The target was an NlpC/P60 domain-containing protein from a Saprospiraceae bacterium.

Target sequence: MLITSFIWSVFLLATLPGDYSCKKNLDTWVPEIAHRLSRDSIWYDARKGSDCSGMMHRLFDSLEQRCSNFDLPGRSYRDSKGLAAYYAKSKALEIVSDPLKSAKQIRTGMLLFFSYKPSAKGDKIPEGICHVGMVTGIQEGPDGNRVSGIELFHGHRPGTVASISTLRNAGKSSQAYRNGAQYWVAYAAID

Starting binder sequence: MFELAEYLSSLEIYELVKKFMMKNPEYKKLIEKYEDDDRMIQKIIGKMMEIMEENPELVDEVLAM

The two are predicted to dock like this:
Amino acid sequence: MLITSFIWSVFLLATLPGDYSCKKNLDTWVPEIAHRLSRDSIWYDARKGSDCSGMMHRLFDSLEQRCSNFDLPGRSYRDSKGLAAYYAKSKALEIVSDPLKSAKQIRTGMLLFFSYKPSAKGDKIPEGICHVGMVTGIQEGPDGNRVSGIELFHGHRPGTVASISTLRNAGKSSQAYRNGAQYWVAYAAID
Amino acid sequence: MFELAEYLSSLEIYELVKKFMMKNPEYKKLIEKYEDDDRMIQKIIGKMMEIMEENPELVDEVLAM
Repeated sequence: MLITSFIWSVFLLATLPGDYSCKKNLDTWVPEIAHRLSRDSIWYDARKGSDCSGMMHRLFDSLEQRCSNFDLPGRSYRDSKGLAAYYAKSKALEIVSDPLKSAKQIRTGMLLFFSYKPSAKGDKIPEGICHVGMVTGIQEGPDGNRVSGIELFHGHRPGTVASISTLRNAGKSSQAYRNGAQYWVAYAAID
Repeated sequence: MFELAEYLSSLEIYELVKKFMMKNPEYKKLIEKYEDDDRMIQKIIGKMMEIMEENPELVDEVLAM
């Protein structure tokens, strides 16, 4: 009958195109998942897997529930340094030597990596990577050509709940898009 | 062998900040007062990290230990 034929057609379409469409849904899924995780009031605790990188793995779990074809690091890449190494192995880790320039490349679904030490020219993997977050959105400045803010979902630090912060354009490269005292040193697009 | 101990990286920063705070008698007393209250200890350590965000000299001191 027509109803059963329509159901089978919808089911078939959902299984085939989905394999190649995981990435195209990041603009919708990442902010949705990040807002849900933020509303769950999850306290920062590395022992419970809710520190900065632990929250990335929880976000990855939610993405994989939506689409099985993501290529995401497993929990053996537990800390932020490990996550950065995962992307460096496939030459997908981008080094940030000029945050004002690099911000133009940032979009929802990218991981940002931070260190208390700025990146040096020629680094393959910046030293001291100690923090990570997921881009959930981009704010443009009044002139329309500048990124005024980058919205970042992360487990920020002990004593806080996982939430979305805004990293600001400070006008100077050395101060742009910092996570407090931590420099933005690398990024990677999840795939 | 993978050195992907995410727990150790986060814990290493936490312990450095805690060690730094234990050098100050007032902070030491505060930490000792709440040593059995995990949530409060995490809030105390997290507050110091927030202060470090606004005071780069403190970051340098903590990392130099």

Every structure and outcome here reflects how a predictive model saw the interface, and none was measured in a lab.

## Variant 1: E6D/E50Y

In the E6D/E50Y variant, predicted binding was weaker than in the starting binder. Binder Glu6, in a loop, became a shorter acid, and Glu50, in helix 3, became aromatic. Neither sequence could be placed reliably on the target, so contacts offered no explanation. The starting binder remained the working design, the best so far and the basis for the next mutation.

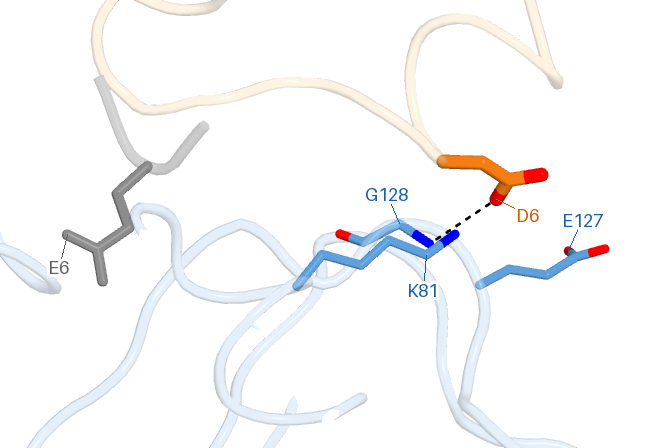
E6D with target Lys81, Glu127 and Gly128, showing the old side chain in gray, the new in orange and target residues in blue. Each close-up shows one of several predicted models, with close polar atoms joined by dashes; the text goes by what most predictions agree on, which may be fewer bonds.

## Variant 2: I13D

Giving the binder I13D brought a large improvement in predicted binding. With isoleucine at this helix 1 position, the complex had been undefined. Asp13 hydrogen-bonded to target His131 and Gln182, and its backbone bonded to that of Cys130. A carboxylate can accept hydrogen bonds where a hydrocarbon cannot, which probably helped the binder settle. I13D entered the working design.

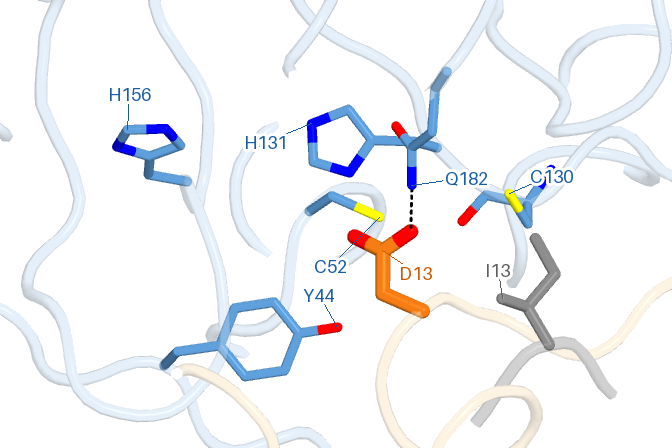
I13D and its target neighbors, including Cys130, His131 and Gln182.

## Variant 3: E15R

Per the model, binding after E15R fell far below that of the working design. Binder Glu15, in helix 1, had only grazed target Ala46, yet with arginine the binder had no dependable placement. So faint a contact did not explain the loss, though the reversed charge may have mattered. Glu15 stayed.

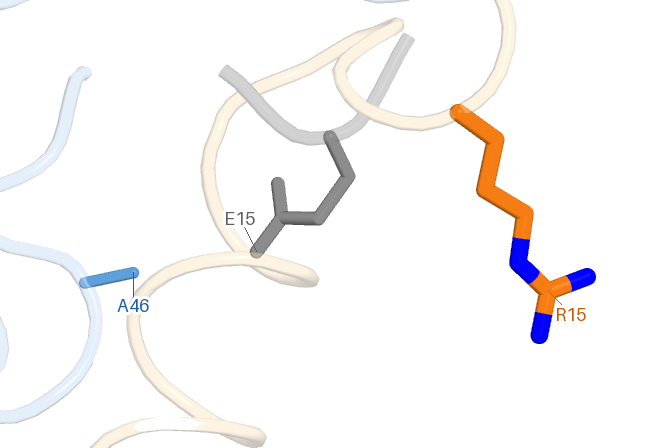
E15R beside target Ala46.

## Variant 4: K43R/L63F

Carrying K43R/L63F, the binder formed a much weaker predicted interaction than the working design. In helix 3, Lys43 had brushed target Gly159, while Arg43 found no lasting partner. In helix 4, Leu63 had rested against target Tyr116 and Lys117, while Phe63 kept only Tyr116.

The binder shifted, Ile45 left target Pro158, and the salt bridge to target Arg157 passed from Glu50 to Glu53. Either larger side chain could have caused this, and neither was kept.

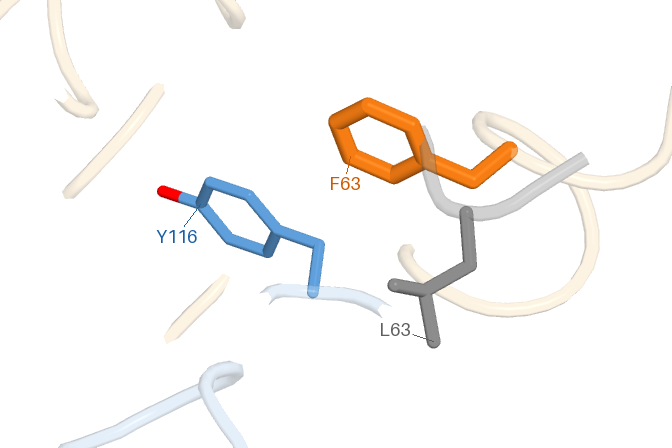
L63F beside target Tyr116.

## Variant 5: E12Y/V59I

In simulations, the E12Y/V59I variant was predicted to bind far less favorably than the working design. Binder Glu12, in helix 1, had hydrogen-bonded to target Ser53 and Ser80 despite lying near the like-charged Asp51. Val59, in helix 4, had leaned on target Tyr116. The variant lacked a clear binding position. A bulky ring may have suited the polar site poorly, but its effect could not be separated from that of V59I. Both were dropped.

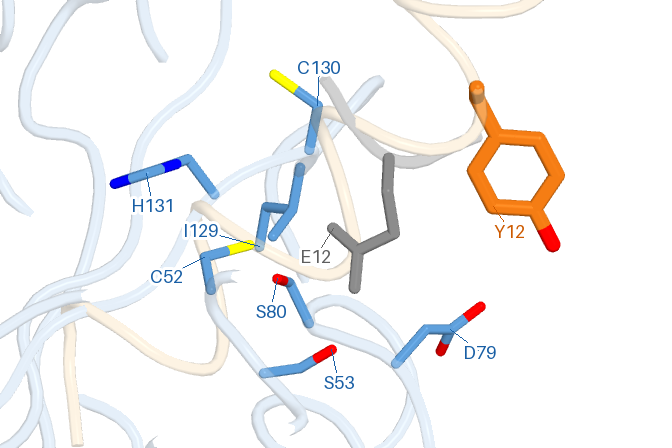
E12Y among target residues including Ser53, Asp79 and Ser80.

## Variant 6: L11D/R39K

L11D/R39K left the binder much weaker in the prediction. Asp11, in helix 1, skimmed target Ile129 and Cys130 just as leucine had, while Lys39, in helix 3, lost arginine's light touch on target Trp43. The binder also moved, separating its Ser10 from target Lys81, and its Gln42 and Ile45 from Pro158. These indirect losses may have mattered more than the local ones. The working design was unchanged.

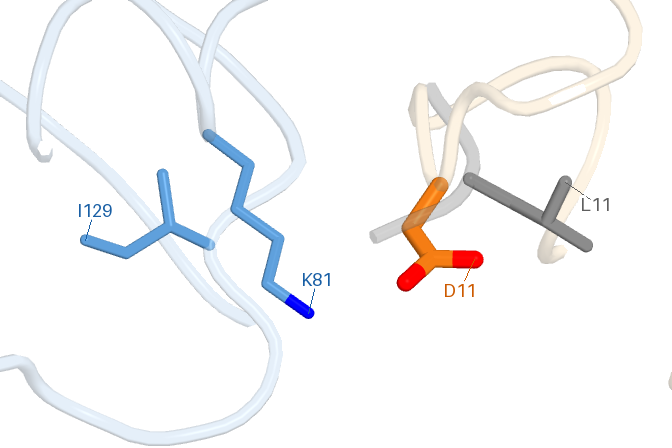
L11D near target Lys81 and Ile129.

## Variant 7: E12D/L16K

With E12D/L16K, the modelled hold on the target was far weaker than in the working design, and the complex became uncertain. Both mutations lay in helix 1. Asp12 kept the charge but perhaps lacked the reach for target Ser53 and Ser80. Lys16 put a charge where leucine had nestled against target Tyr116 and Cys130. Either could have been responsible, and the pair was discarded.

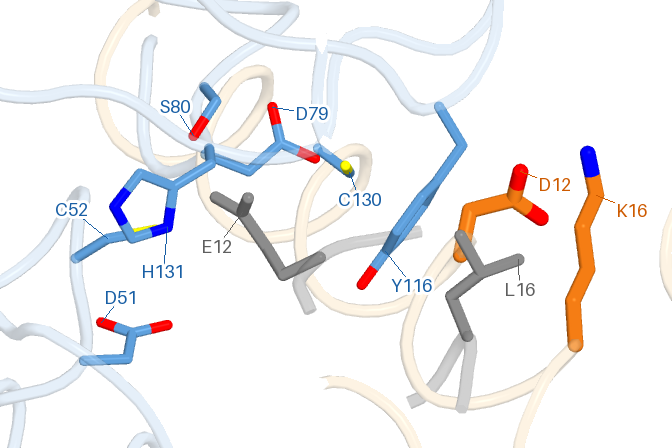
E12D/L16K with target residues including Asp51, Ser80, Tyr116 and Cys130.

## Variant 8: Y14R/R39K/Q42N

Taking on Y14R/R39K/Q42N cost the binder much of its predicted binding. Tyr14, in helix 1, had lain against target Tyr44 and Pro158. In helix 3, Gln42 had also met Pro158, and Arg39 had grazed Trp43. No reliable arrangement remained. Losing an aromatic ring and shortening an amide may have uncovered the proline, though no single mutation could be blamed. None was retained.

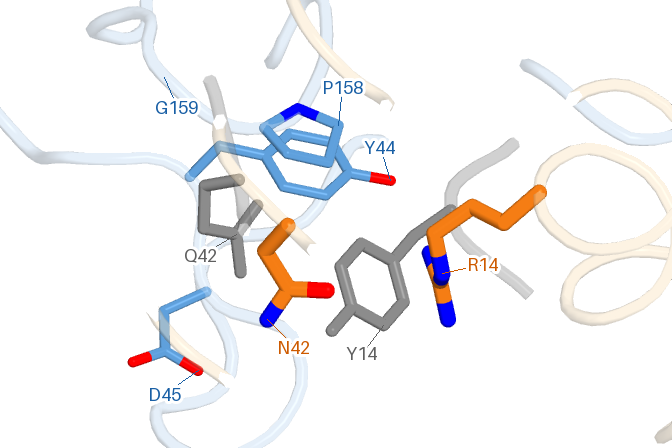
Y14R and Q42N near target Tyr44, Asp45, Pro158 and Gly159.

## Variant 9: M49F

After M49F, computed binding dropped steeply relative to the working design. Binder Met49, in helix 3, had fitted against target Arg157 and Pro158, but the variant had no well-defined position. A rigid ring adapts less readily than methionine and may not have fitted in this particular sequence and orientation. Met49 remained.

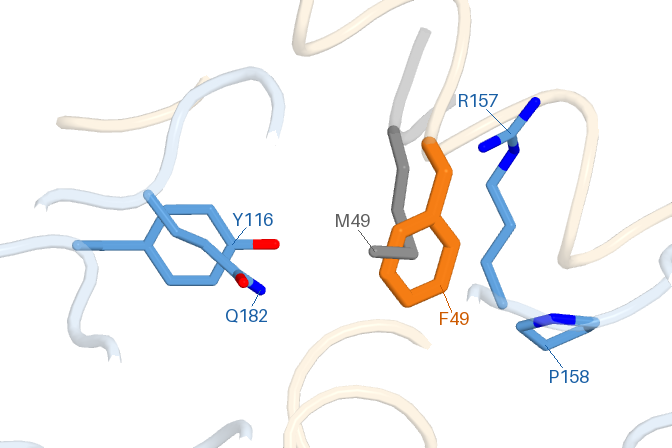
M49F with target Tyr116, Arg157, Pro158 and Gln182.

## Variant 10: E35R/M52L

Bearing E35R/M52L, the binder made a stronger predicted interaction than the working design. Loop position 35 had no consistent target partner with either residue. In helix 3, Met52 had pressed against target Tyr116, whereas Leu52 only brushed Ala181.

The gain more likely came from a repositioning of the binder, which brought its Phe2 and Tyr7 against target Arg47, and its Glu12 against Cys130. Asp13 gave up its bonds to Cys130 and His131, so these were evidently dispensable. Both mutations joined the working design, their separate contributions unknown.

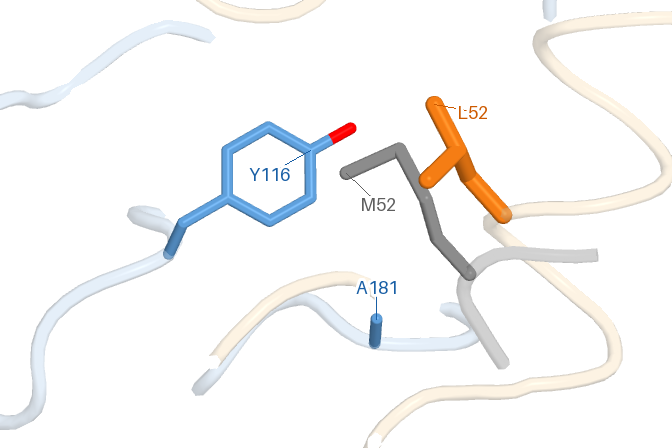
M52L with target Tyr116 and Ala181.

## Variant 11: Q42N

Modelled with the target, the Q42N variant bound much less favorably than the working design. Binder Gln42 had lightly touched target Tyr44, Asp45, Arg47 and Pro158, while the shorter asparagine reached only Asp45 and Pro158. The binder shifted, pulling Phe2 and Tyr7 off Arg47, and the return of Asp13's backbone bond to Cys130 did not compensate. Glutamine's length appeared to matter, and it stayed.

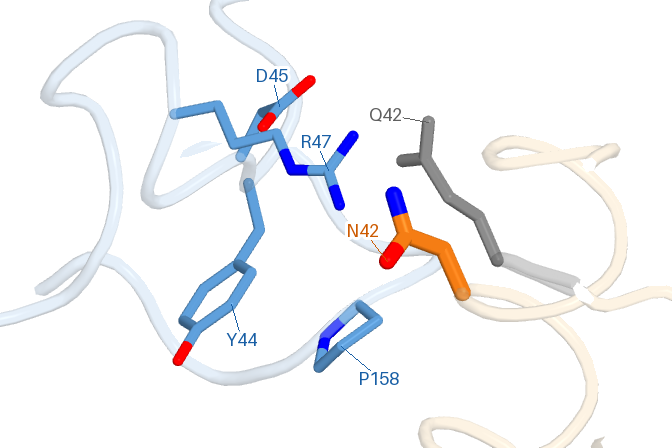
Q42N with target Tyr44, Asp45, Arg47 and Pro158.

## Variant 12: G46A/E50L

G46A/E50L made for a far weaker binder by the model's estimate, with no trustworthy placement. In helix 3, Gly46 had sat just within reach of target Arg157 and Pro158, and Glu50 had lain along Arg157. Alanine's methyl group may have crowded this close approach, or leucine may have removed a helpful charge beside the arginine. Both were set aside.

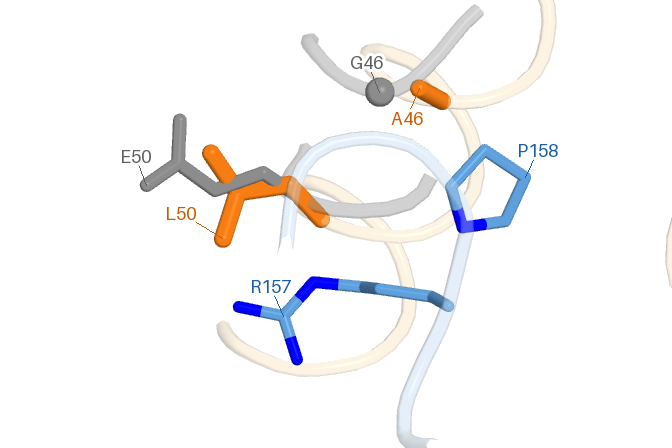
G46A/E50L facing target Arg157 and Pro158.

## Variant 13: L30E

In the L30E variant, the predicted association was weaker than in the working design. Neither residue at this helix 2 position contacted the target consistently. Elsewhere, binder Phe2 left target Arg47 and Leu63 left Tyr116, although Asp13 gained a hydrogen bond to Tyr116 and Met49 settled against Arg157 and Pro158. The new charge may have disturbed the binder's own fold. Leu30 was retained.

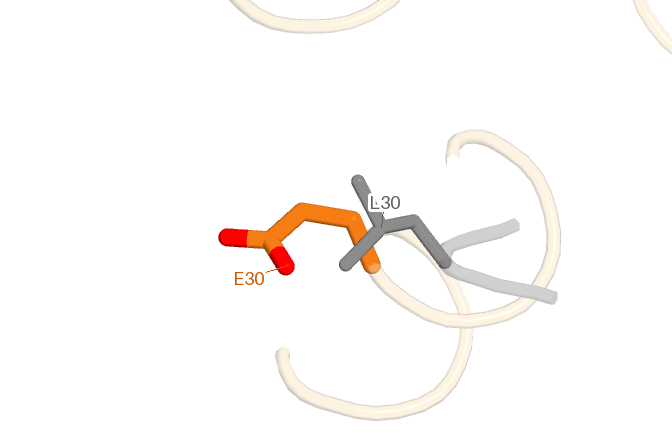
L30E, with no target residue near enough to be drawn.

## Variant 14: E53R

Introducing E53R brought a large loss of predicted binding. Binder Glu53, in helix 3, had formed a hydrogen bond with target His156 and a salt bridge with Arg157. With arginine there, the model could not settle on a complex, plausibly because attraction to Arg157 had become repulsion. Glu53 stayed.

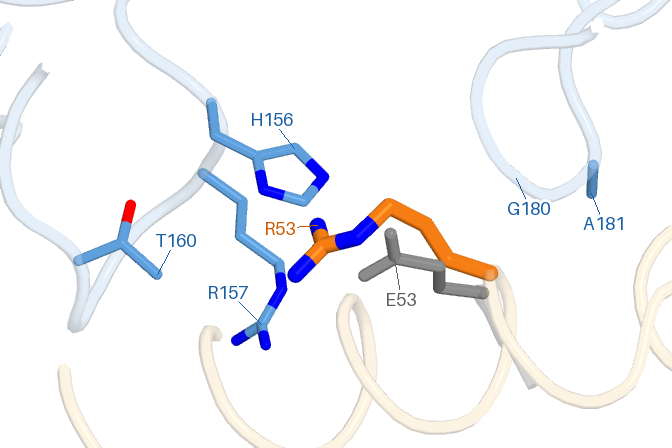
E53R near target residues including His156 and Arg157.

## Variant 15: L16E

According to the model, L16E moved binding sharply downward from the working design. Binder Leu16 had rested on target Tyr116, and glutamate left the complex ill-defined. Together with the earlier variant containing L16K, this suggested that the tyrosine ring favored a nonpolar neighbor over either charge. Leu16 was kept.

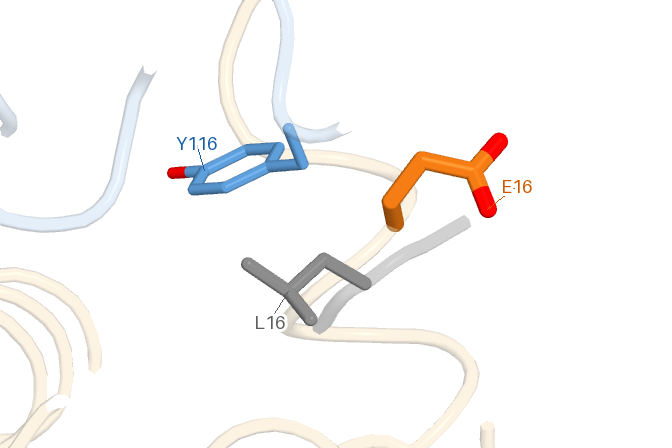
L16E beside target Tyr116.

## Variant 16: Y7I

With Y7I, the binder's computed interaction was weaker than that of the working design. Isoleucine in this loop still lay against target Arg47, and Glu6 joined it, but binder Phe2 lost Arg47 and Leu63 lost Tyr116. Tyrosine's flat ring and hydroxyl may suit an arginine better than a branched hydrocarbon does. Tyr7 remained.

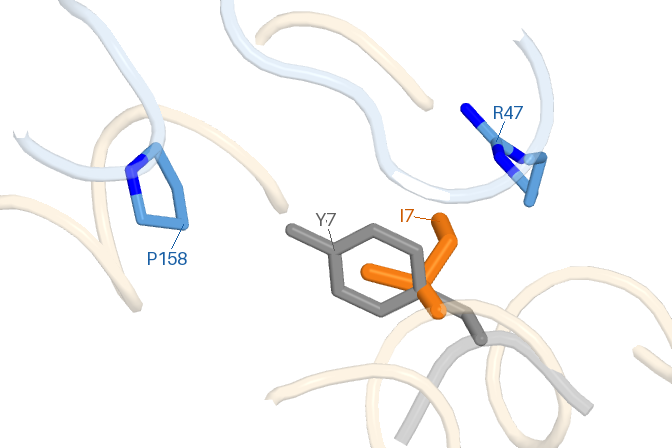
Y7I with target Arg47 and Pro158.

## Variant 17: L11D/D38P/M49F

In simulations, the L11D/D38P/M49F variant was predicted to bind more favorably than the working design. Asp11 lost leucine's faint contacts with target Tyr44 and Pro158. In helix 3, Pro38 replaced aspartate's salt bridge to target Arg47 with close packing, and Phe49 lay against Arg157 and Pro158, which Met49 had only skimmed in the working design. Binder Ser9 gained a hydrogen bond to target Tyr44, while Glu12 lost its bond to Ser53 but escaped the like-charged Asp51.

M49F alone, and L11D with R39K, had fared badly before the repositioning that came with E35R/M52L. Their effects probably depended on context, and none of the three mutations could be credited individually. All were carried forward.

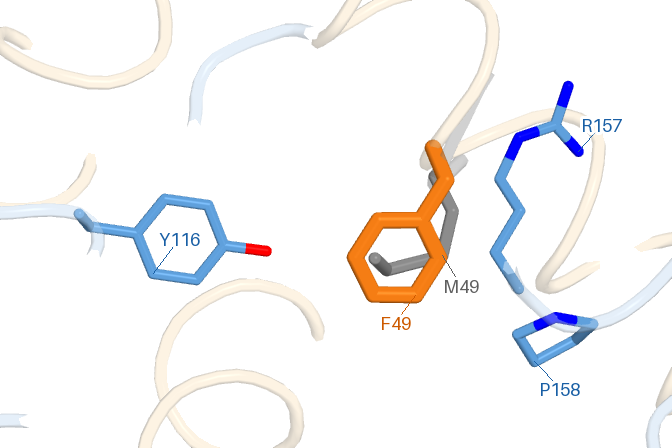
M49F with target Tyr116, Arg157 and Pro158.

## What the target favored

The best design combined L11D, I13D, E35R, D38P, M49F and M52L. It had a confidently modelled interface and far better predicted binding than the starting binder.

Final binder sequence: MFELAEYLSSDEDYELVKKFMMKNPEYKKLIEKYRDDPRMIQKIIGKMFEILEENPELVDEVLAM

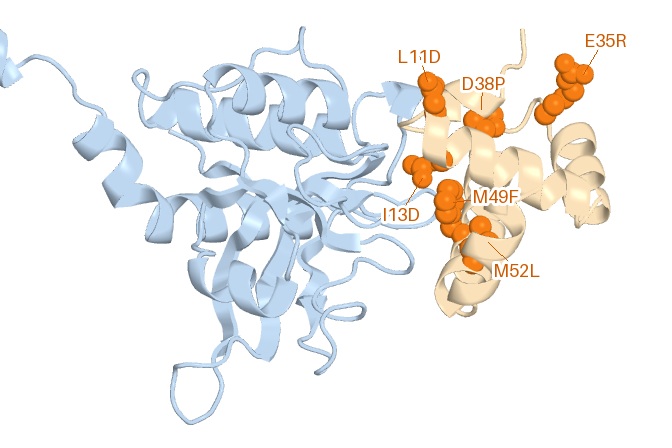
The final complex, with the target pale blue, the binder pale orange and side chains that differ from the start as orange spheres.

Around target His156, Arg157 and Pro158, the predictions favored an acid at binder position 53 and nonpolar packing from Leu8, Ile45 and, in the right context, Phe49. Gly46 came close enough for a backbone hydrogen bond to Arg157.

Target Tyr116 was covered by binder Leu16 and Leu63 and hydrogen-bonded by Asp13, whose introduction had first given the binder a defined position. Nearby, the long acidic side chain of binder Glu12 formed a salt bridge with target Lys81.

At target Arg47, the predictions favored tyrosine at binder position 7, which supplied both packing and a hydrogen bond, flanked by Glu6 and Pro38. Binder Gln42 reached target Asp45, Ser9 bonded to Tyr44, and Arg39 rested on Trp43.

The predictions argued against a charge at binder position 16, arginine at 15 or 53, a shorter amide at 42 and an acid at 30, even though that last position lay off the interface. Replacing Glu12 or Gly46 also looked risky, although those changes were tried only alongside others.